The binder covers a patch of strands and adjoining loops on a lipoyl-binding domain-containing protein from unclassified Ignavibacteria. It is a nanobody, and both chains are numbered sequentially, without an antibody scheme. Every structure and binding effect here is inferred by computation, not observed.

Target sequence: MDELKGKIILDDTVYETNLTKKFALRQTYKPETGKEVRAFIPGVIRDVAVTTGSHVKKGDMLLILEAMKMKNRIFSPIDGKVLSVFPQVGDKVAKNQLLVEFE

Starting binder: QVQLQESGGGLVQPGGSLRLSCAASGSISGVYAMGWYRQTPGNQRELVATIYSTGLAKYADSLKGRFTISRENAENTVYLQMNSLKPEDTAIYYCKYGVFINDYDDDDYWGQGTQVTVSS

Co-folded model of the target and the binder:
């Protein structure tokens, strides 16, 4: 299941219109290819089950993100080799913060 | 329901080796980690080693590379090879499986413990 790209609220008053214009300014960002795994909600990293160089299959658990006392498992969206793991256990992460990058 | 059976404990002389094993029985899904803890009288359980379903192994720093955790994928069996044992390694060793089951259970499954005694 692919992570849906969320809209970014950049204006308290007219956020969908402003988001459209500011999304165009961000057209330099690559489309999601499944090679990046980002936090879908703010929280605390409870566990990390991969490191740089890990080979994973789609559906393998990569980390546990705790938000509002709920443990959220974050699974690999692809078969691949982990290039980078950015957070450590105990880190607070923000929504959309990059967690894992694949080669 | 996961049921855990530990084996391999016992009495050993200092400098000796033991291999602990822990087998899960019954139907298991959602196992993301398997590991070992130990407990001495008057102390809290301490982590010894964890191995994740990804193959990553982590160890407590205090063991100084004397212990090796491994697993057999087909049976959800985890092993702890303990070398160069010292009297301070005397403890009850507990197997622990980390399992996600239907959001009901952030509880880990624990074995009953196996005694390891290292006598001088």

At the outset, the binder's CDR2 lies along target residues D47 to T51, while CDR1 and CDR3 meet target M61, I64, K71 and R73. Each candidate makes one substitution in the current lead, initially this starting binder.

Problem: Binder Y52 hydrogen-bonds to target D47 and rests against D47 and A49. Is tighter or looser binding predicted after Y to H at position 52?

Solution: Much looser. No reliable pose emerges, perhaps because the shorter histidine cannot reach D47 as tyrosine does.

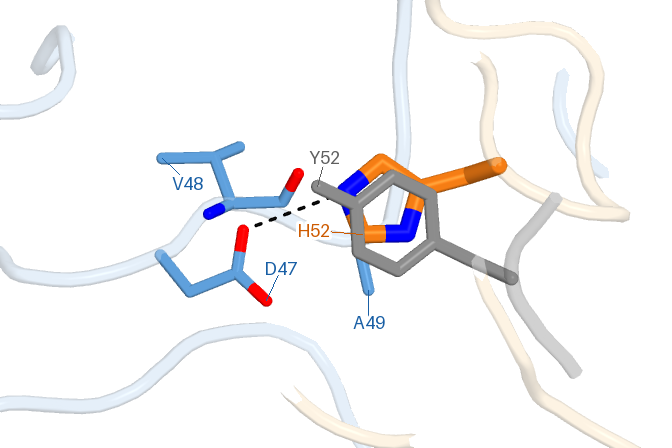
Y to H at position 52, with the old side chain gray, the new one orange, and target D47, V48 and A49 blue. Throughout, dashed lines are the polar contacts of just the one model drawn; the text follows the consensus of the predictions, so the two can differ.

Problem: Binder T54 touches target A49 and V50 and hydrogen-bonds to the A49 backbone. Does T to D at position 54 bring stronger predicted binding?

Solution: No, binding weakens sharply, and the binder's placement becomes uncertain. Aspartate has no hydroxyl to donate a hydrogen bond, and its charge probably suits these nonpolar neighbors poorly.

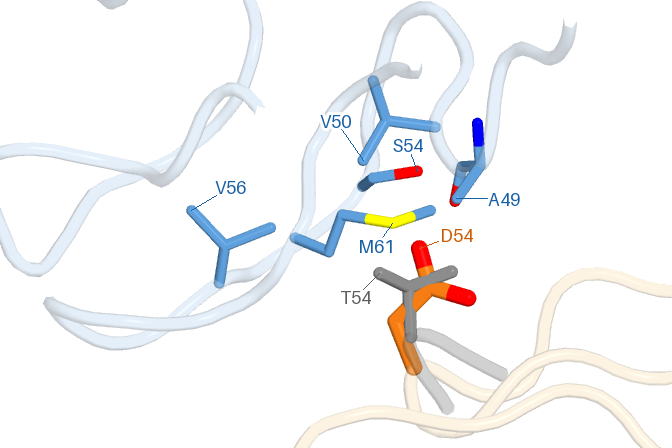
T to D at position 54, overlaid on the earlier pose near target A49, V50 and V56.

Problem: Binder G98, in CDR3, has no lasting target contact. What consequence does G to N at position 98 have for modelled binding?

Solution: Binding becomes stronger, and this candidate becomes the current lead. N98 makes no steady contact either, but binder Y52 gains target M61, binder T54 gains target V56 and D60, and binder F100 loses target I64. Replacing a flexible glycine may help indirectly by shaping the loop.

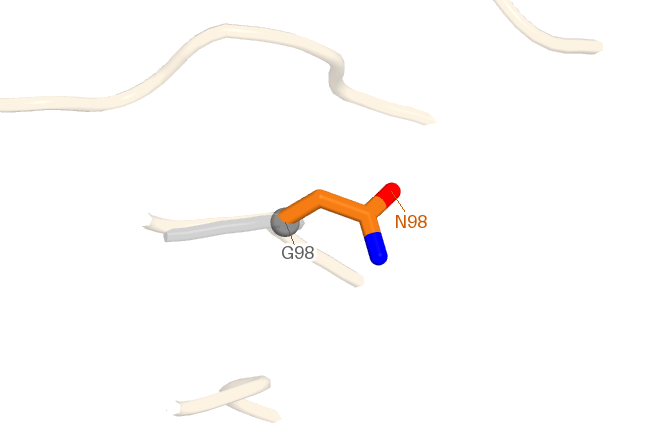
G to N at position 98, with the old binder overlaid on the new pose and no target residue nearby.

Problem: Binder D103 only grazes target K71. What does D to E at position 103 do to the computed strength of the complex?

Solution: Nothing notable, so the lead stays. Glutamate keeps both the charge and the glancing contact.

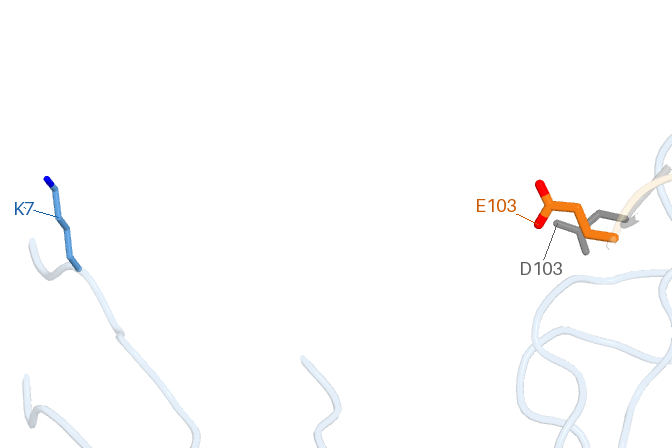
D to E at position 103, with target K7.

Problem: Binder Y32, in CDR1, now lies against target M61, I64 and R73 and hydrogen-bonds to R73. How is the variant with Y to L at position 32 expected to bind?

Solution: Far more weakly than the current lead, with no dependable pose. Leucine is hydrophobic but lacks the broad ring and the hydroxyl, and either may matter.

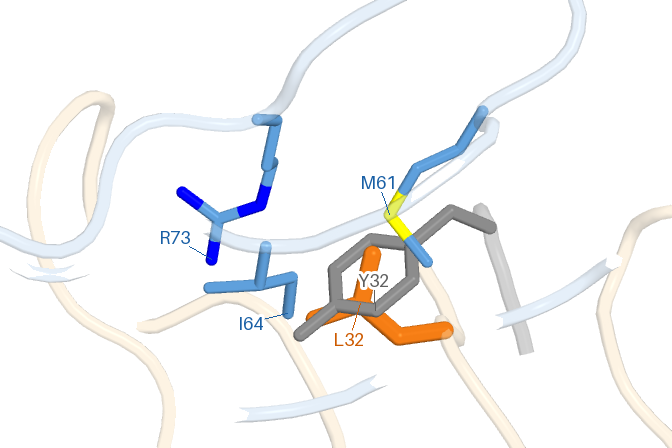
Y to L at position 32, with target M61, I64 and R73.

Problem: Binder Y52 now touches target M61 as well as D47 and A49. Should Y to F at position 52 make predicted binding worse?

Solution: Yes, far worse, and the complex cannot be modelled with confidence. Only the hydroxyl is removed, which points to its hydrogen bond with target D47.

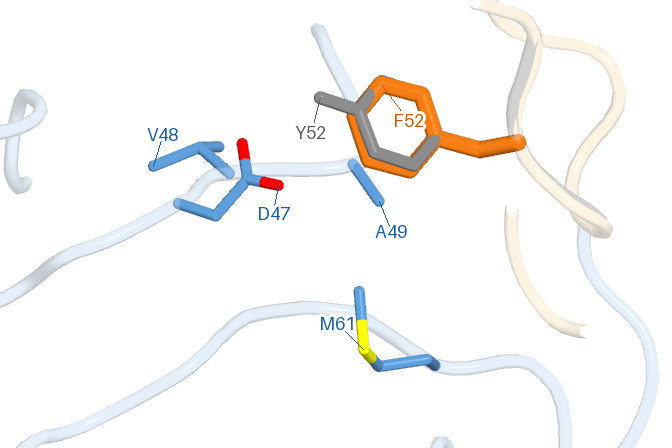
Y to F at position 52, overlaid on the earlier pose near target D47, A49 and M61.

Problem: Binder L56 sits against target A49 and V50. Is modelled binding tighter or looser after L to I at position 56?

Solution: Much looser, with no trustworthy pose. Isoleucine is just as large but branches nearer the backbone, so shape probably counts here as well as hydrophobicity.

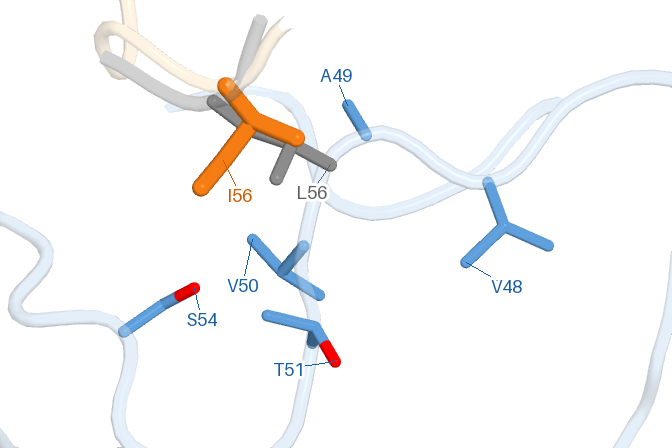
L to I at position 56, with target A49, V50 and T51.

Problem: Binder Y32 covers target M61, I64 and R73. Does Y to D at position 32 bring stronger computed binding?

Solution: No, binding weakens, though less than with leucine. D32 keeps target M61 and forms a salt bridge with R73, but loses I64. Binder F100 regains target I64, while binder D106 loses its own bridge to R73. The new charge pair seems to compensate only partly for the ring.

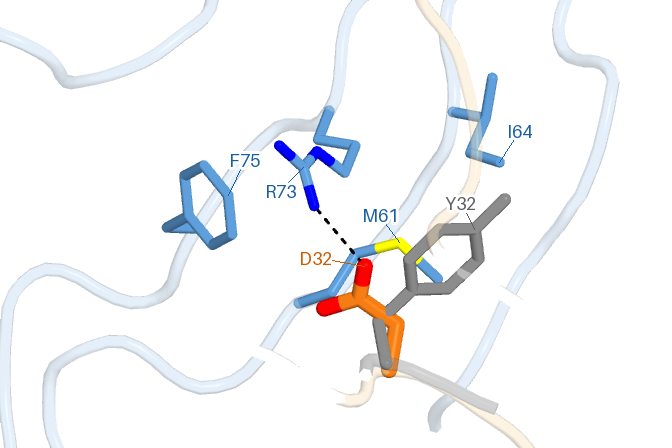
Y to D at position 32, with target M61, I64, R73 and F75.

Problem: Binder Y52 contacts target D47, A49 and M61. What is the predicted consequence of Y to M at position 52?

Solution: Binding becomes much weaker, and the pose is unresolved. Methionine offers nonpolar bulk but cannot donate a hydrogen bond to D47, a likely cause.

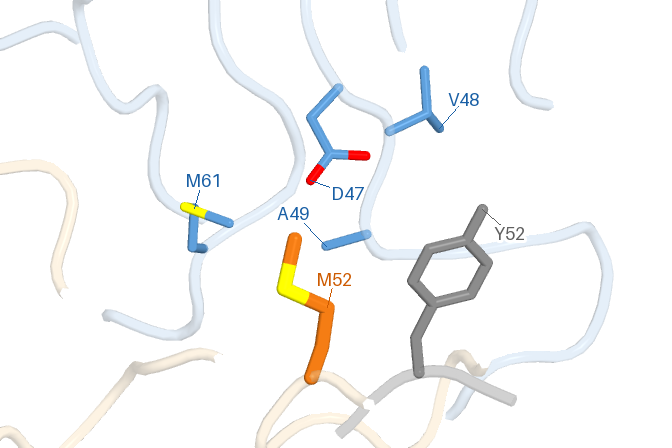
Y to M at position 52, with target D47, A49 and M61.

Problem: Binder N102, in CDR3, makes no persistent target contact. What does N to S at position 102 do to the modelled complex?

Solution: It strengthens it, and S102 joins N98 in the current lead. Serine has no steady contact either, so the contacts leave this gain unexplained.

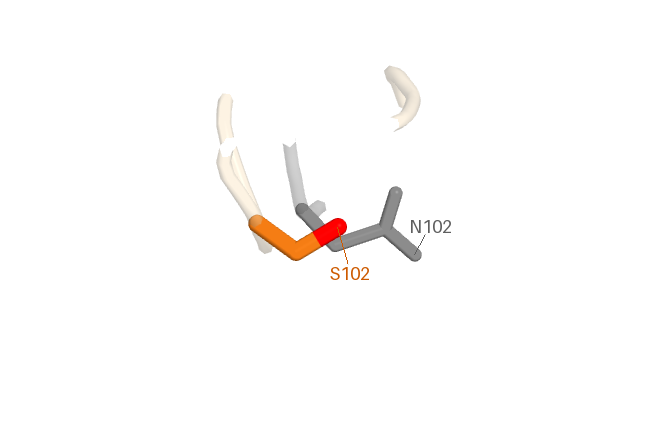
N to S at position 102, with no target residue close enough to show.

Problem: In this lead, binder Y32 touches target M61 and R73, hydrogen-bonding to the latter. How is Y to L at position 32 predicted to fare in this setting?

Solution: The variant binds far more weakly, again without a credible pose. S102 apparently does not relieve the need for tyrosine.

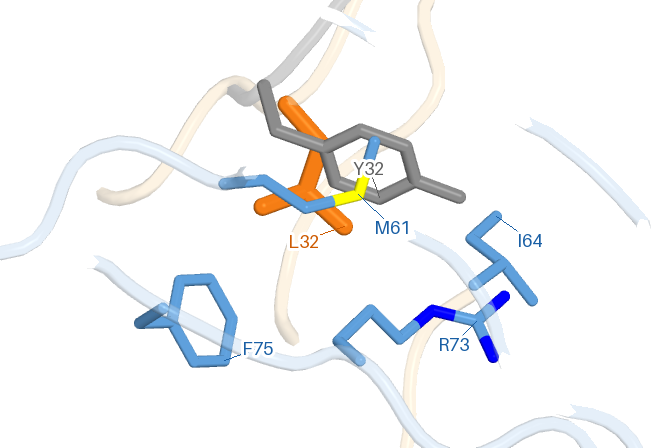
Y to L at position 32, overlaid on the earlier pose near target M61, I64 and R73.

Problem: Binder Y52 still bonds to target D47 and touches A49 and M61. Should we expect worse binding from Y to Q at position 52?

Solution: Yes, far worse, with no secure placement. Glutamine can donate hydrogen bonds, but probably lacks tyrosine's reach and flat packing surface.

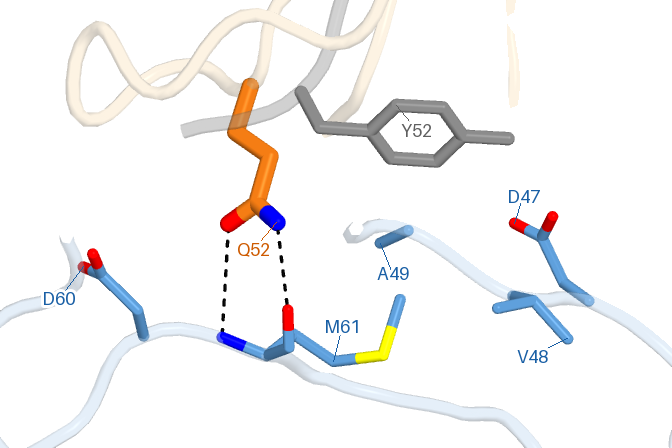
Y to Q at position 52, with target D47, A49 and M61.

Problem: With those same contacts and S102 in place, is predicted binding tighter or looser after Y to F at position 52?

Solution: Much looser. The pose shifts, and F52 rests on target D47 and A49 without the hydrogen bond. Binder S53 and T54 lose target D60, and T54 also loses target V56. In CDR3, F100 gains target I64, while Y104 and D106 engage target K71. These gains apparently cannot make up for the missing hydroxyl.

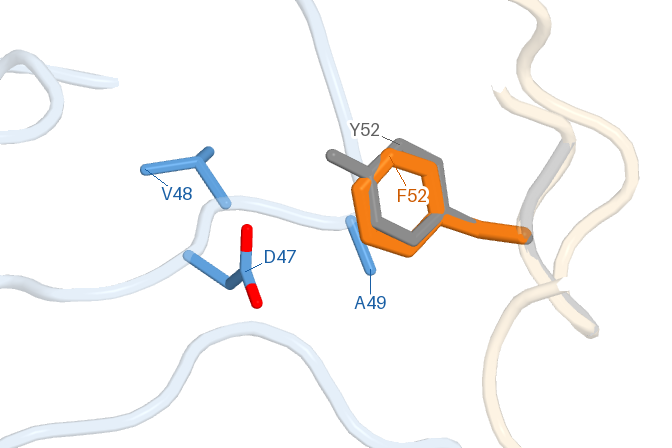
Y to F at position 52, with the old binder overlaid on the new pose near target D47, V48 and A49.

Problem: Binder Y32 meets target M61 and R73. Does Y to R at position 32 bring stronger modelled binding?

Solution: No, binding weakens greatly, and no convincing pose is found. Besides removing the ring, the substitution puts a positive charge near target R73, which probably repels it.

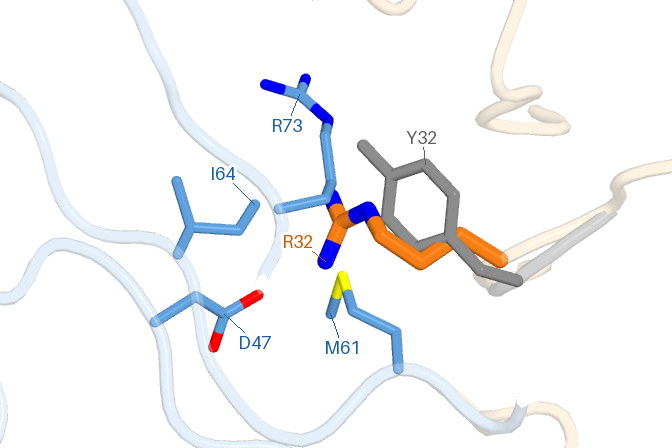
Y to R at position 32, overlaid on the earlier pose near target D47, M61, I64 and R73.

Problem: Binder D103 merely brushes target K71. What computed consequence does D to Y at position 103 have?

Solution: Essentially none, and D103 stays. Y103 makes a hydrogen bond involving backbone with target R73, to no evident benefit. This position seems tolerant of both size and charge.

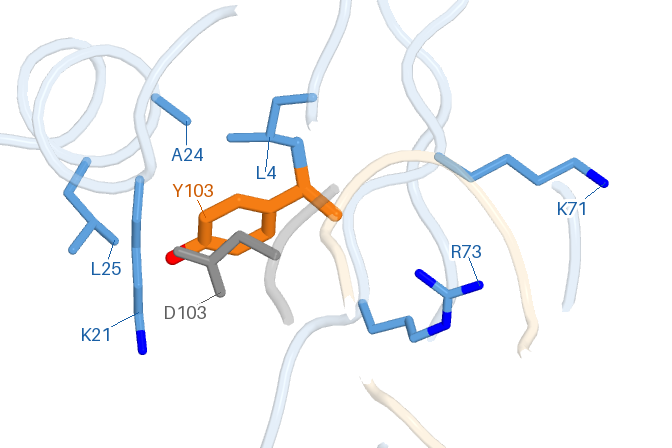
D to Y at position 103, with the old binder overlaid on the new pose near target K21, L25, K71 and R73.

Problem: Binder Y52 spans target D47, A49 and M61. What does Y to N at position 52 do to the predicted strength of the complex?

Solution: It weakens it severely, leaving the pose in doubt. Asparagine is polar but probably too short to reproduce the bond to D47.

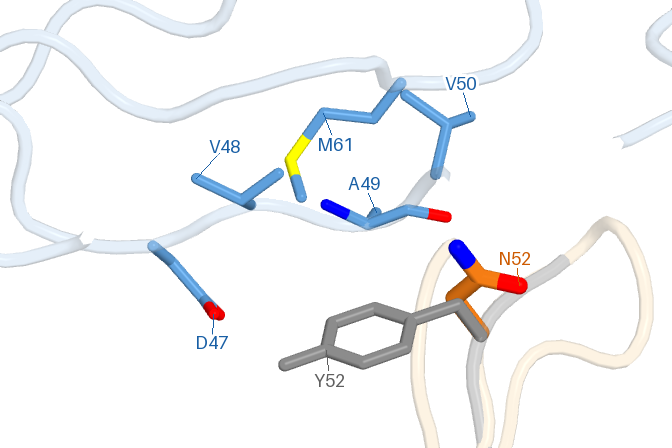
Y to N at position 52, overlaid on the earlier pose near target D47, A49 and M61.

Problem: Binder Y32 retains its contacts with target M61 and R73. How is the variant with Y to I at position 32 expected to bind?

Solution: Far more weakly than the current lead, with no reliable placement. As with leucine, an aliphatic side chain seems a poor stand-in for a polar aromatic one.

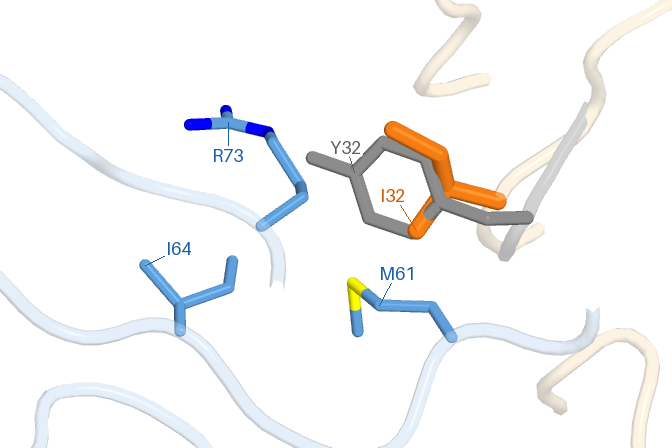
Y to I at position 32, overlaid on the earlier pose near target M61, I64 and R73.

Problem: Binder D106 forms a salt bridge with target R73. Should D to E at position 106 make predicted binding worse?

Solution: No, it should bind better, and this candidate takes the lead. E106 lies against target K71 and bridges to it instead. Binder F100 gains target I64 and K71, and binder T54 gains target A49. Binder Y52, S53 and T54 give up target M61, D60 and V56, respectively. Glutamate's extra methylene may let it pair with the lysine while CDR3 settles against the target.

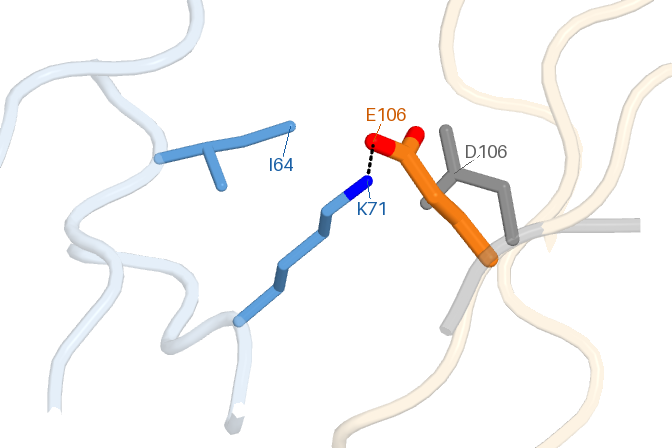
D to E at position 106, with the old binder overlaid on the new pose near target I64 and K71.

The best design overall carries N98, S102 and E106, all in CDR3. It is predicted to bind far better than the starting binder, with a confidently modelled interface.

Final binder: QVQLQESGGGLVQPGGSLRLSCAASGSISGVYAMGWYRQTPGNQRELVATIYSTGLAKYADSLKGRFTISRENAENTVYLQMNSLKPEDTAIYYCKYNVFISDYDEDDYWGQGTQVTVSS

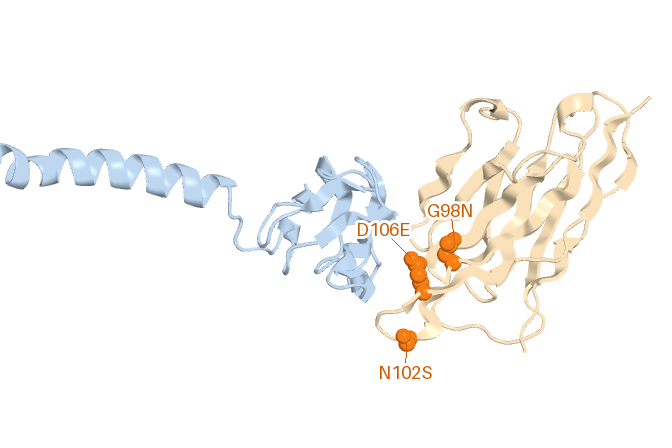
The whole final complex, with the target pale blue, the binder pale orange and the substituted side chains as orange spheres.

Along target D47 to T51, the predictions favor an intact CDR2: tyrosine at 52 bonding to D47, threonine at 54 bonding to the A49 backbone, and leucine at 56 covering A49 to T51. Binder K58 also bonds to the target V48 backbone, though it is never varied.

Across the rest of the patch, they favor tyrosine at 32, which ends up on target M61 and I64, and glutamate at 106, paired with target K71. Two other untested binder aromatics complete the interface: F100 on target I64, K71 and R73, and Y104 on target M70 and N72, with a backbone-to-backbone hydrogen bond to K71. Asparagine at 98 and serine at 102 are favored without steady contact, and position 103 appears permissive.

The predictions argue against replacing Y32 or Y52, even with phenylalanine at 52, and against aspartate at 54 or isoleucine at 56.